# Reshaping a minibinder's interface with a GNAT acetyltransferase

The target is a GNAT family N-acetyltransferase from an unclassified Amycolatopsis.

Target sequence: MTAHVELREITDANREAVCAVRVRPDQKKFVASVKKSLKEAHKKPHLSPWYRAVYADDEPVGFVMLNWAVPPGTRGVAGSYFLWRLLVGAQFQRRGYGRAALAKVIELVRADGGTELFTSYQPGKGEPWPFYRGFGFEPTGEIDDGEIVLRCALT

Starting minibinder: MSERIDRPLTREDVEKFKSQIRQYYEKMRKNGVDDPEEIKERIAEMLQVKIKRGDFDRAFAEAFR

Predicted complex (target, then binder):
């Protein structure tokens, strides 16, 4: 059973509504807000930021951002496709929207010719490792600034 | 994907693993995991794709000496 979501561009028309999507207060240490993420994307064009709002039933419920098709060896990114941010608003959690959004991202990465997707996370209580493990991510053996680097094969 | 190092670790290898071990340990502690042995086993599990357990144990001991 799979929740339905849509990945939409962020425009002047929906930016305010998308930026209002917030995780629970206790989750802020694991993921930056939408507003902070958009500011960071504008500051780091060399990391090829790519982002979308996650919609369910015509309502913004989340946000996803990747480093997209980054040249091999780019500093600070483990591979060409890196899941930089994935968040679902507090009131929308545990409805499968995060899994559905990631599944759609993976389809887009495959269509672009990508064969792997990387991410990283902070370990500890409340860590997202169970979510990533259930999606097929595996440790790479790299730890970057205290974060565990993971890889998911897409082929 | 990543291949485990089967050759003897160089000094550069050891220093890299010690740095990673310290970062992971500190982050686990900061994020609410207090049991040193639990932390050690989690780091070992995450690094087993890269190094043999014996090499890990030595690097871990050196990281906190």
């Amino acid at each position: 059973m799979t929740a339905h979501v849509e990945l939409r561009e962020i425009t002047d028309a929906n930016r305010e509504a998308v930026c209002a999507v917030r995780v629970r207060p206790d989750q802020k240490k694991f993921v930056a807000s939408v507003k902070k993420s958009l500011k960071e994307a504008h500051k780091k064009p060399h990391l090829s930021p790519w982002y979308r709002a996650v919609y369910a039933d015509d309502e913004p419920v989340g946000f996803v951002m990747l480093n997209w098709a980054v040249p091999p060896g780019t500093r600070g990114v483990a591979g060409s496709y890196f899941l930089w941010r994935l968040l679902v608003g507090a009131q929308f959690q545990r409805r499968g929207y995060g899994r559905a959004a990631l599944a759609k991202v993976i389809e887009l990465v495959r269509a672009d010719g990508g064969t792997e997707l990387f991410t990283s996370y902070q370990p500890g209580k409340g860590e997202p490792w169970p979510f990533y493990r259930g999606f097929g991510f595996e440790p790479t053996g790299e730890i970057d600034d205290g974060e565990i680097v993971l890889r998911c094969a897409l082929t | 994907m990543s291949e485990r190092i089967d050759r003897p670790l160089t000094r550069e290898d050891v220093e890299k693993f010690k740095s990673q071990i310290r970062q992971y340990y500190e982050k686990m502690r900061k994020n609410g995991v207090d049991d040193p042995e639990e932390i050690k086993e989690r780091i070992a599990e995450m690094l087993q794709v890269k190094i043999k357990r014996g090499d890990f144990d030595r690097a871990f001991a050196e990281a906190f000496r």

All structures and binding outcomes here are computational estimates, and none has been measured.

## The two helices and their flanking loops

Swap in arginine in place of Lys27 and glutamine in place of Met46, and the binder is predicted to end up weaker. On the binder's first helix, Arg27 keeps lysine's contacts and adds a salt bridge to the target's Asp145 and hydrogen bonds. On the second helix, Gln46 loses methionine's contact with the target's Trp129. The new polar bonds may not repay the lost nonpolar surface. The starting sequence remains the working design.

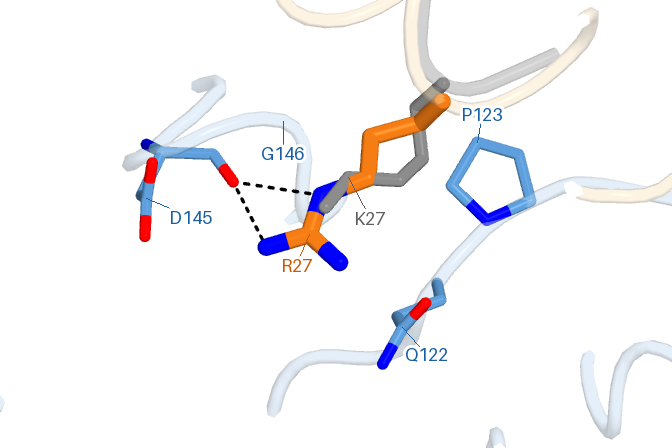
Arginine in place of Lys27 near target Gln122, Pro123 and Asp145, with the old side chain gray, the new one orange and target residues blue. Throughout, dashed lines are the polar contacts of just the one model drawn; the description keeps to bonds found in a majority of the models.

Computed for arginine in place of Ser2 with glutamine in place of Met46: weaker binding to the target. Near the binder's N-terminus, Ser2 hydrogen-bonds to the backbone of the target's Thr140, whereas arginine finds no lasting partner. Gln46 again misses the target's Trp129, so either substitution could be responsible.

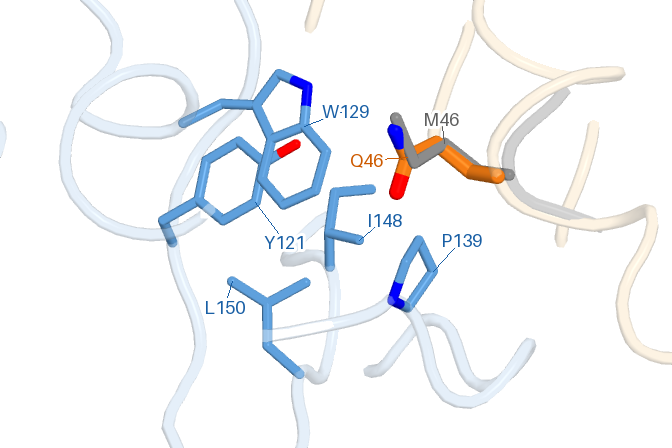
Glutamine in place of Met46, with target Tyr121, Trp129, Pro139 and Ile148.

The forecast for leucine in place of Val33 with isoleucine in place of Val49 is a large setback. These loop valines rest against the target's Gly124 and Thr140, respectively. Each grows by only a carbon, yet the binder can no longer be placed reliably, leaving no contacts to explain why.

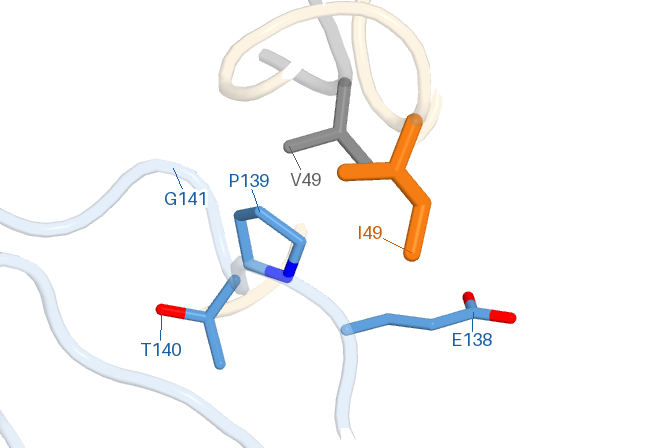
Isoleucine in place of Val49, beside target Pro139, Thr140 and Gly141.

Phenylalanine in place of Gln20 and arginine in place of Lys27 likely make a poorer binder than the working design. On the first helix, Phe20 trades hydrogen bonds to the target's Glu142 and Ile143 for a broad contact with Pro139, Gly141, Ile143 and Ile148. That surface should suit a ring, but Arg27 now touches only the target's Pro123, and the binder's Lys16 loses its salt bridge to Glu142.

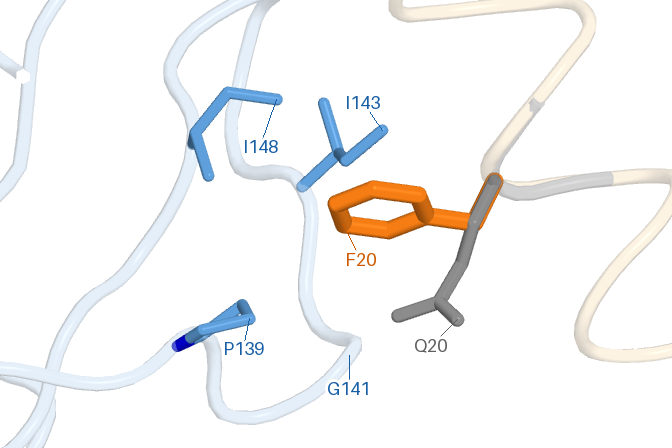
Phenylalanine in place of Gln20 near target Pro139, Ile143 and Ile148, with the old binder laid onto the new pose.

Put alanine in place of Met28 and glutamine in place of Met46, and the modelled binder comes out stronger. Ala28, on the first helix, still meets the target's Pro123. Gln46 gives up Trp129 but this time hydrogen-bonds to the target's Tyr121, while the binder's Lys27 and Arg42 gain bonds to the target backbone. Perhaps the smaller residue at 28 lets the helices settle where glutamine's amide finds a partner, though neither substitution is tested alone. Both enter the working design.

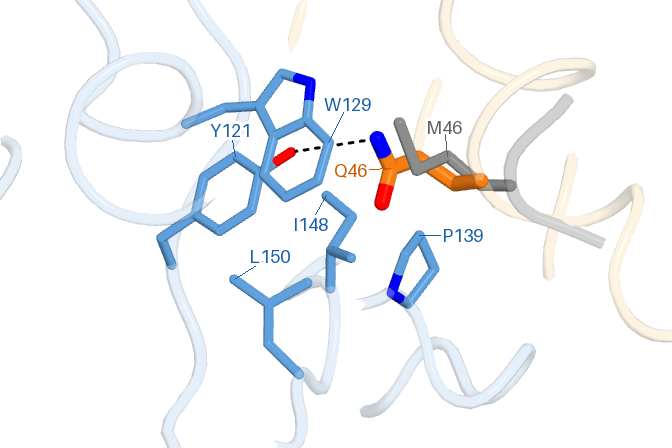
Glutamine in place of Met46, among target Tyr121, Trp129, Pro139 and Ile148.

Computed for phenylalanine in place of Gln20 with leucine in place of Val33: tighter binding. Phe20 gives up a hydrogen bond to the backbone of the target's Ile143 but spreads over Gly141, Glu142, Ile143 and Ile148, and the Lys16 salt bridge survives. Leu33 reaches beyond the target's Gly124 to Lys125. Burying more surface plausibly explains the gain. Both substitutions appeared earlier in weaker designs, so their partners and background evidently matter. Both are carried forward.

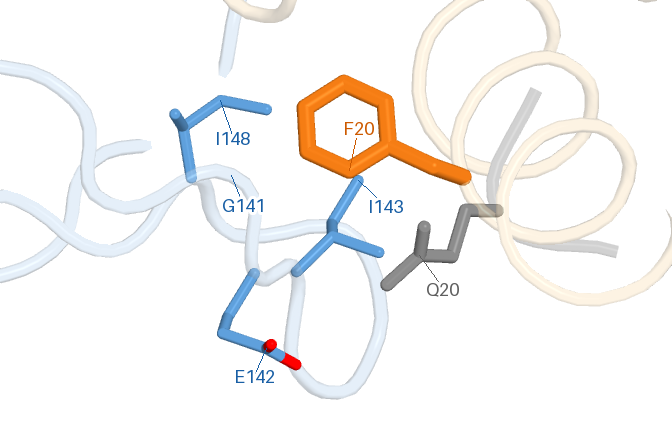
Phenylalanine in place of Gln20, against target Gly141, Glu142, Ile143 and Ile148.

## Polar side chains across the binding face

The predicted result of asparagine in place of Gln23 with glutamine in place of Gly32 is a major setback. Gln23, on the first helix, hydrogen-bonds to the backbone of the target's Asp145 and Gly146, which a shorter amide may not reach. Gly32 only grazes the target's Lys125, but glycine can allow turns that other residues strain to make. No dependable complex emerges to test either idea.

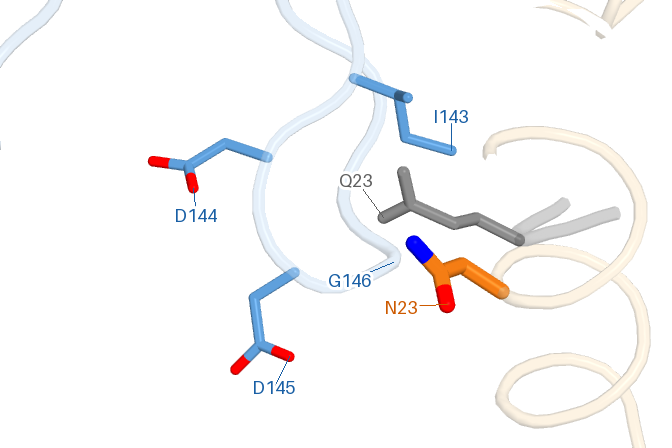
Asparagine in place of Gln23 near target Ile143, Asp145 and Gly146, with the variant laid onto the earlier pose.

Tyrosine in place of Arg42 and leucine in place of Gln46 likely give a far poorer binder. On the second helix, Tyr42 lies against the target's Glu127 but cannot replace arginine's salt bridge. Leu46 reaches the target's Trp129 while losing Ile148 and the hydrogen bond to Tyr121. The Lys16 salt bridge also goes, suggesting that nonpolar contact is poor compensation for these polar pairings.

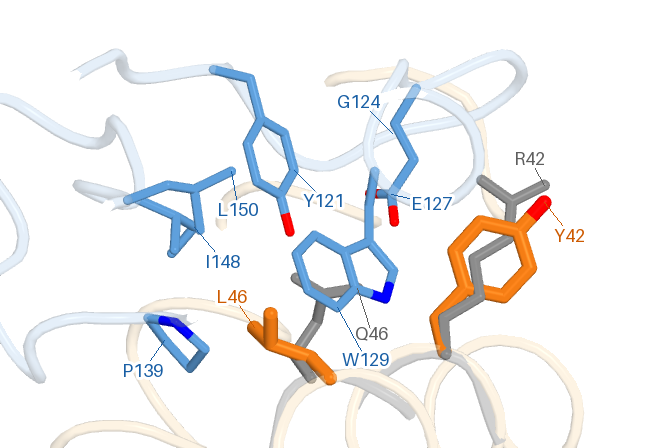
Leucine in place of Gln46 and tyrosine in place of Arg42 near target Tyr121, Glu127 and Trp129, with the old binder laid onto the new pose.

Introduce threonine in place of Asn31 and tyrosine in place of Gln46, and the binder is expected to be much weaker. At the end of the first helix, Asn31 touches the target's Lys29 and hydrogen-bonds to Gln122 and the backbone of Pro123 and Lys125. Branched threonine may not reproduce that network, and tyrosine may crowd the space Gln46 fills. The model finds no trustworthy arrangement, so both explanations are tentative.

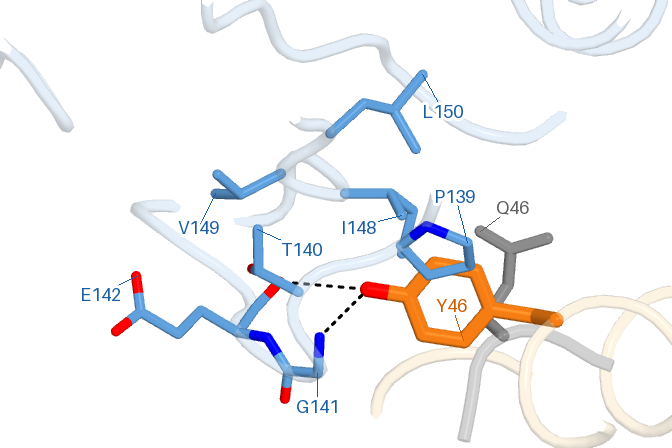
Tyrosine in place of Gln46, near target Pro139, Ile148 and Leu150.

## Along the target's strands

Computed for tyrosine in place of Phe20 with tyrosine in place of Lys50: weaker binding. Tyr20 keeps most of phenylalanine's contacts but loses the target's Glu142, as does the binder's Lys16. In the loop after the second helix, Tyr50 leaves the target's Gly141 for Pro139, hydrogen-bonding to its backbone. The new bond apparently does not offset the losses, which include the binder's Gln23 bond to Gly146.

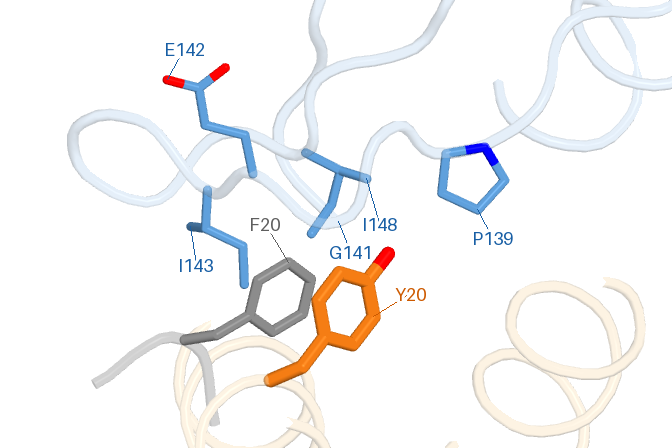
Tyrosine in place of Phe20, with target Gly141, Glu142, Ile143 and Ile148.

The estimate for isoleucine in place of Met1 with alanine in place of Ser2 is a neutral change. Met1's contact with the target's Arg151 and Ser2's hydrogen bond to Thr140 both vanish without replacement. Chain ends are often mobile, and these contacts seem to contribute little. The working design stays as it is.

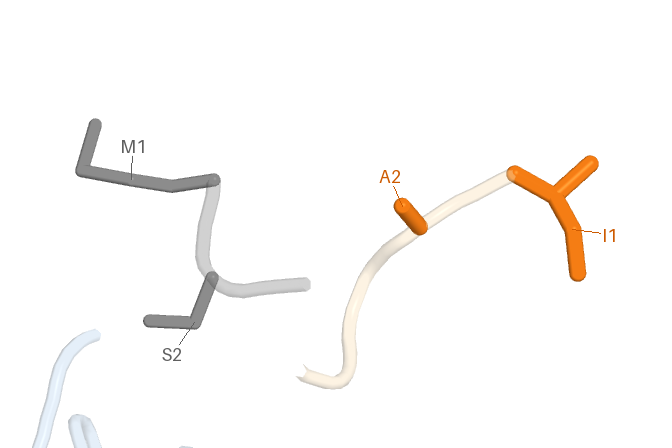
Isoleucine in place of Met1 and alanine in place of Ser2, with the old binder laid onto the new pose and no target residue close enough to draw.

## Around the target's loops

With tyrosine in place of Gln23 and arginine in place of Lys27, the binder is likely far poorer than the working design. The original residues, a helical turn apart, meet the target at Asp145, Gly146, Gln122 and Pro123. A ring cannot copy glutamine's amide bonding, and two larger side chains may crowd these loops, but the modelled placement is too uncertain to tell.

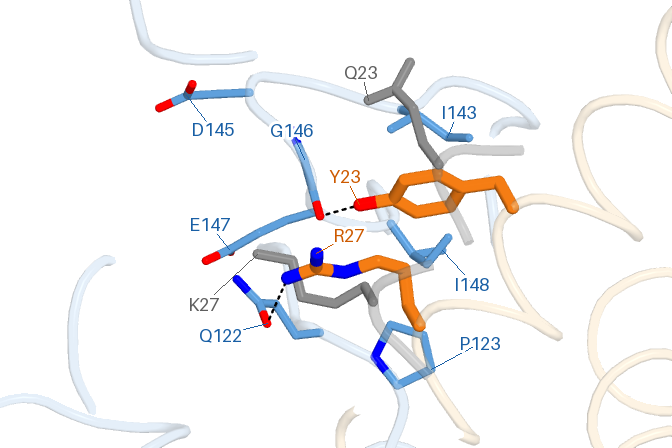
Tyrosine in place of Gln23 and arginine in place of Lys27, near target Gln122, Pro123, Asp145 and Gly146.

Swap in glutamate in place of Gly32 and glutamine in place of Lys50, and predicted binding falls sharply. The original residues make only modest contact, with the target's Lys125 and Gly141, yet the variant has no reliable docked position. Losing glycine may again strain the binder's loop. The pair also makes the binder more negative, which could suit this acidic target surface poorly.

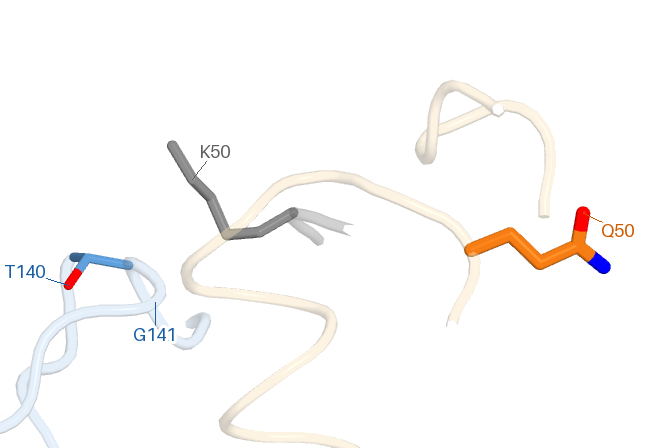
Glutamine in place of Lys50 near target Thr140 and Gly141, with the variant laid onto the earlier pose.

Computed for histidine in place of Tyr24 with isoleucine in place of Val49: much weaker binding. His24, on the first helix, still meets the target's Pro123 and Ile148, and residue 49 remains only lightly engaged. However, the whole binder shifts, breaking the Lys16 salt bridge and the Gln23 bond to the target's Gly146. The smaller ring may support the helix less well, though Ile49 is also suspect, having appeared in another large decline.

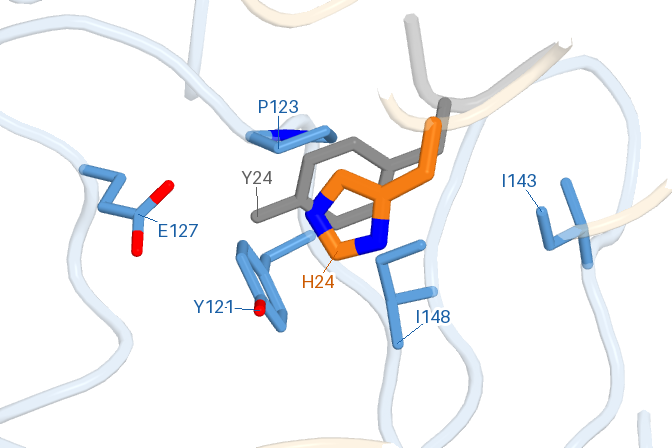
Histidine in place of Tyr24, with target Tyr121, Pro123 and Ile148.

## The surface around the target's Tyr121 and Pro123

The prediction for valine in place of Leu33 with arginine in place of Gln46 is a setback. Val33 loses the target's Lys125. Arg46 keeps the hydrogen bond to Tyr121, adds a salt bridge to Glu127 and touches Trp129, but leaves Ile148. Meanwhile, the binder's Glu45 loses its hold on Trp129 and Ala28 parts from Pro123. An attractive new pairing may thus come at its neighbours' expense.

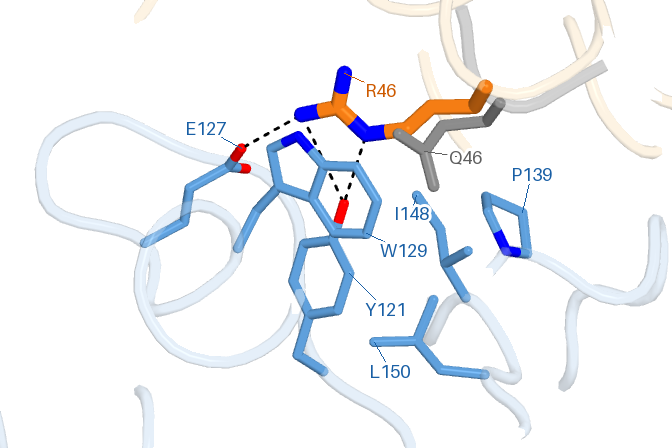
Arginine in place of Gln46, with target Tyr121, Glu127, Trp129 and Ile148.

Methionine in place of Ala28 and histidine in place of Gln46 likely yield a far poorer binder. Methionine restores bulk beside the target's Pro123, and histidine's rigid ring may not reach Tyr121 as glutamine does. No credible complex is predicted. Since the starting design docks with Met28, that residue is unlikely to be the whole explanation.

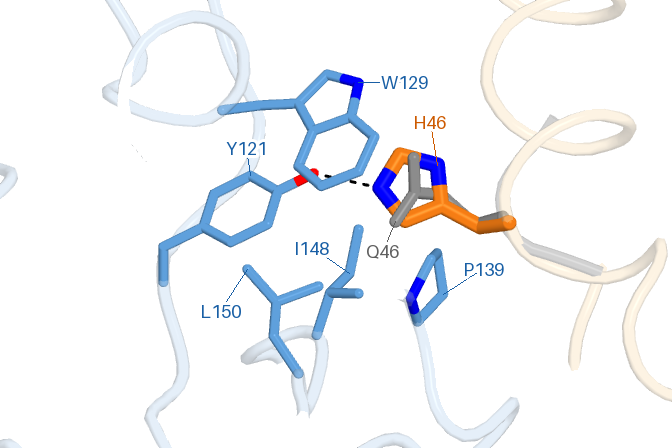
Histidine in place of Gln46, near target Tyr121, Trp129, Pro139 and Ile148.

Put serine in place of Ala28 and arginine in place of Leu47, and the binder is modelled as much weaker. Ser28 only brushes the target's Pro123, whose nonpolar ring offers a hydroxyl little. On the second helix, Leu47 skims the target's Gly141, while arginine makes no steady contact. Lys16 and Phe20 both lose the target's Glu142, so the disturbance seems to spread beyond the substituted sites.

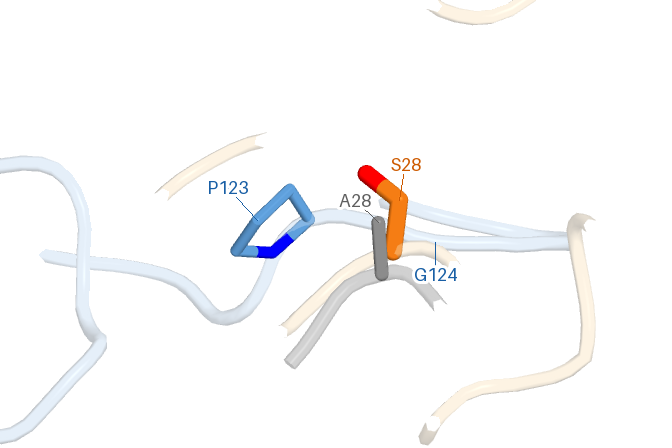
Serine in place of Ala28, beside target Pro123 and Gly124.

## What the target wants from a binder

The best design overall carries Phe20, Ala28, Leu33 and Gln46. Its interface is modelled with confidence, and it is predicted to bind far better than the start.

Final sequence: MSERIDRPLTREDVEKFKSFIRQYYEKARKNGLDDPEEIKERIAEQLQVKIKRGDFDRAFAEAFR

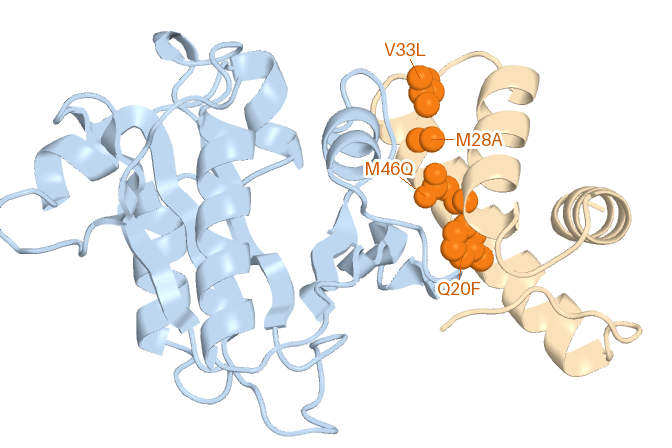
The whole final complex, with the target pale blue, the binder pale orange and side chains that differ from the start as orange spheres.

The predictions favor a nonpolar center: the binder's Phe20 over the target's Ile143 and Ile148, Tyr24 and a small Ala28 against Pro123, and Leu33 beside Gly124 and Lys125. Around it, they favor amides of the appropriate reach, with Gln23 bonding to the target's backbone at Asp145 and Gly146, Asn31 to the loop from Gln122 to Lys125, and Gln46 to Tyr121. The binder's Lys16, Arg42 and Glu45 supply complementary charges for the target's Glu142, Glu127 and Arg133, while its N-terminus appears tolerant.

The predictions disfavor designs that replace the binder's Gly32, carry Arg27 or Ile49, put a ring at 23 or 46, or lose the Lys16 salt bridge together with the Gln23 bond to Gly146. Because the substitutions come in pairs, these preferences describe combinations more securely than single residues.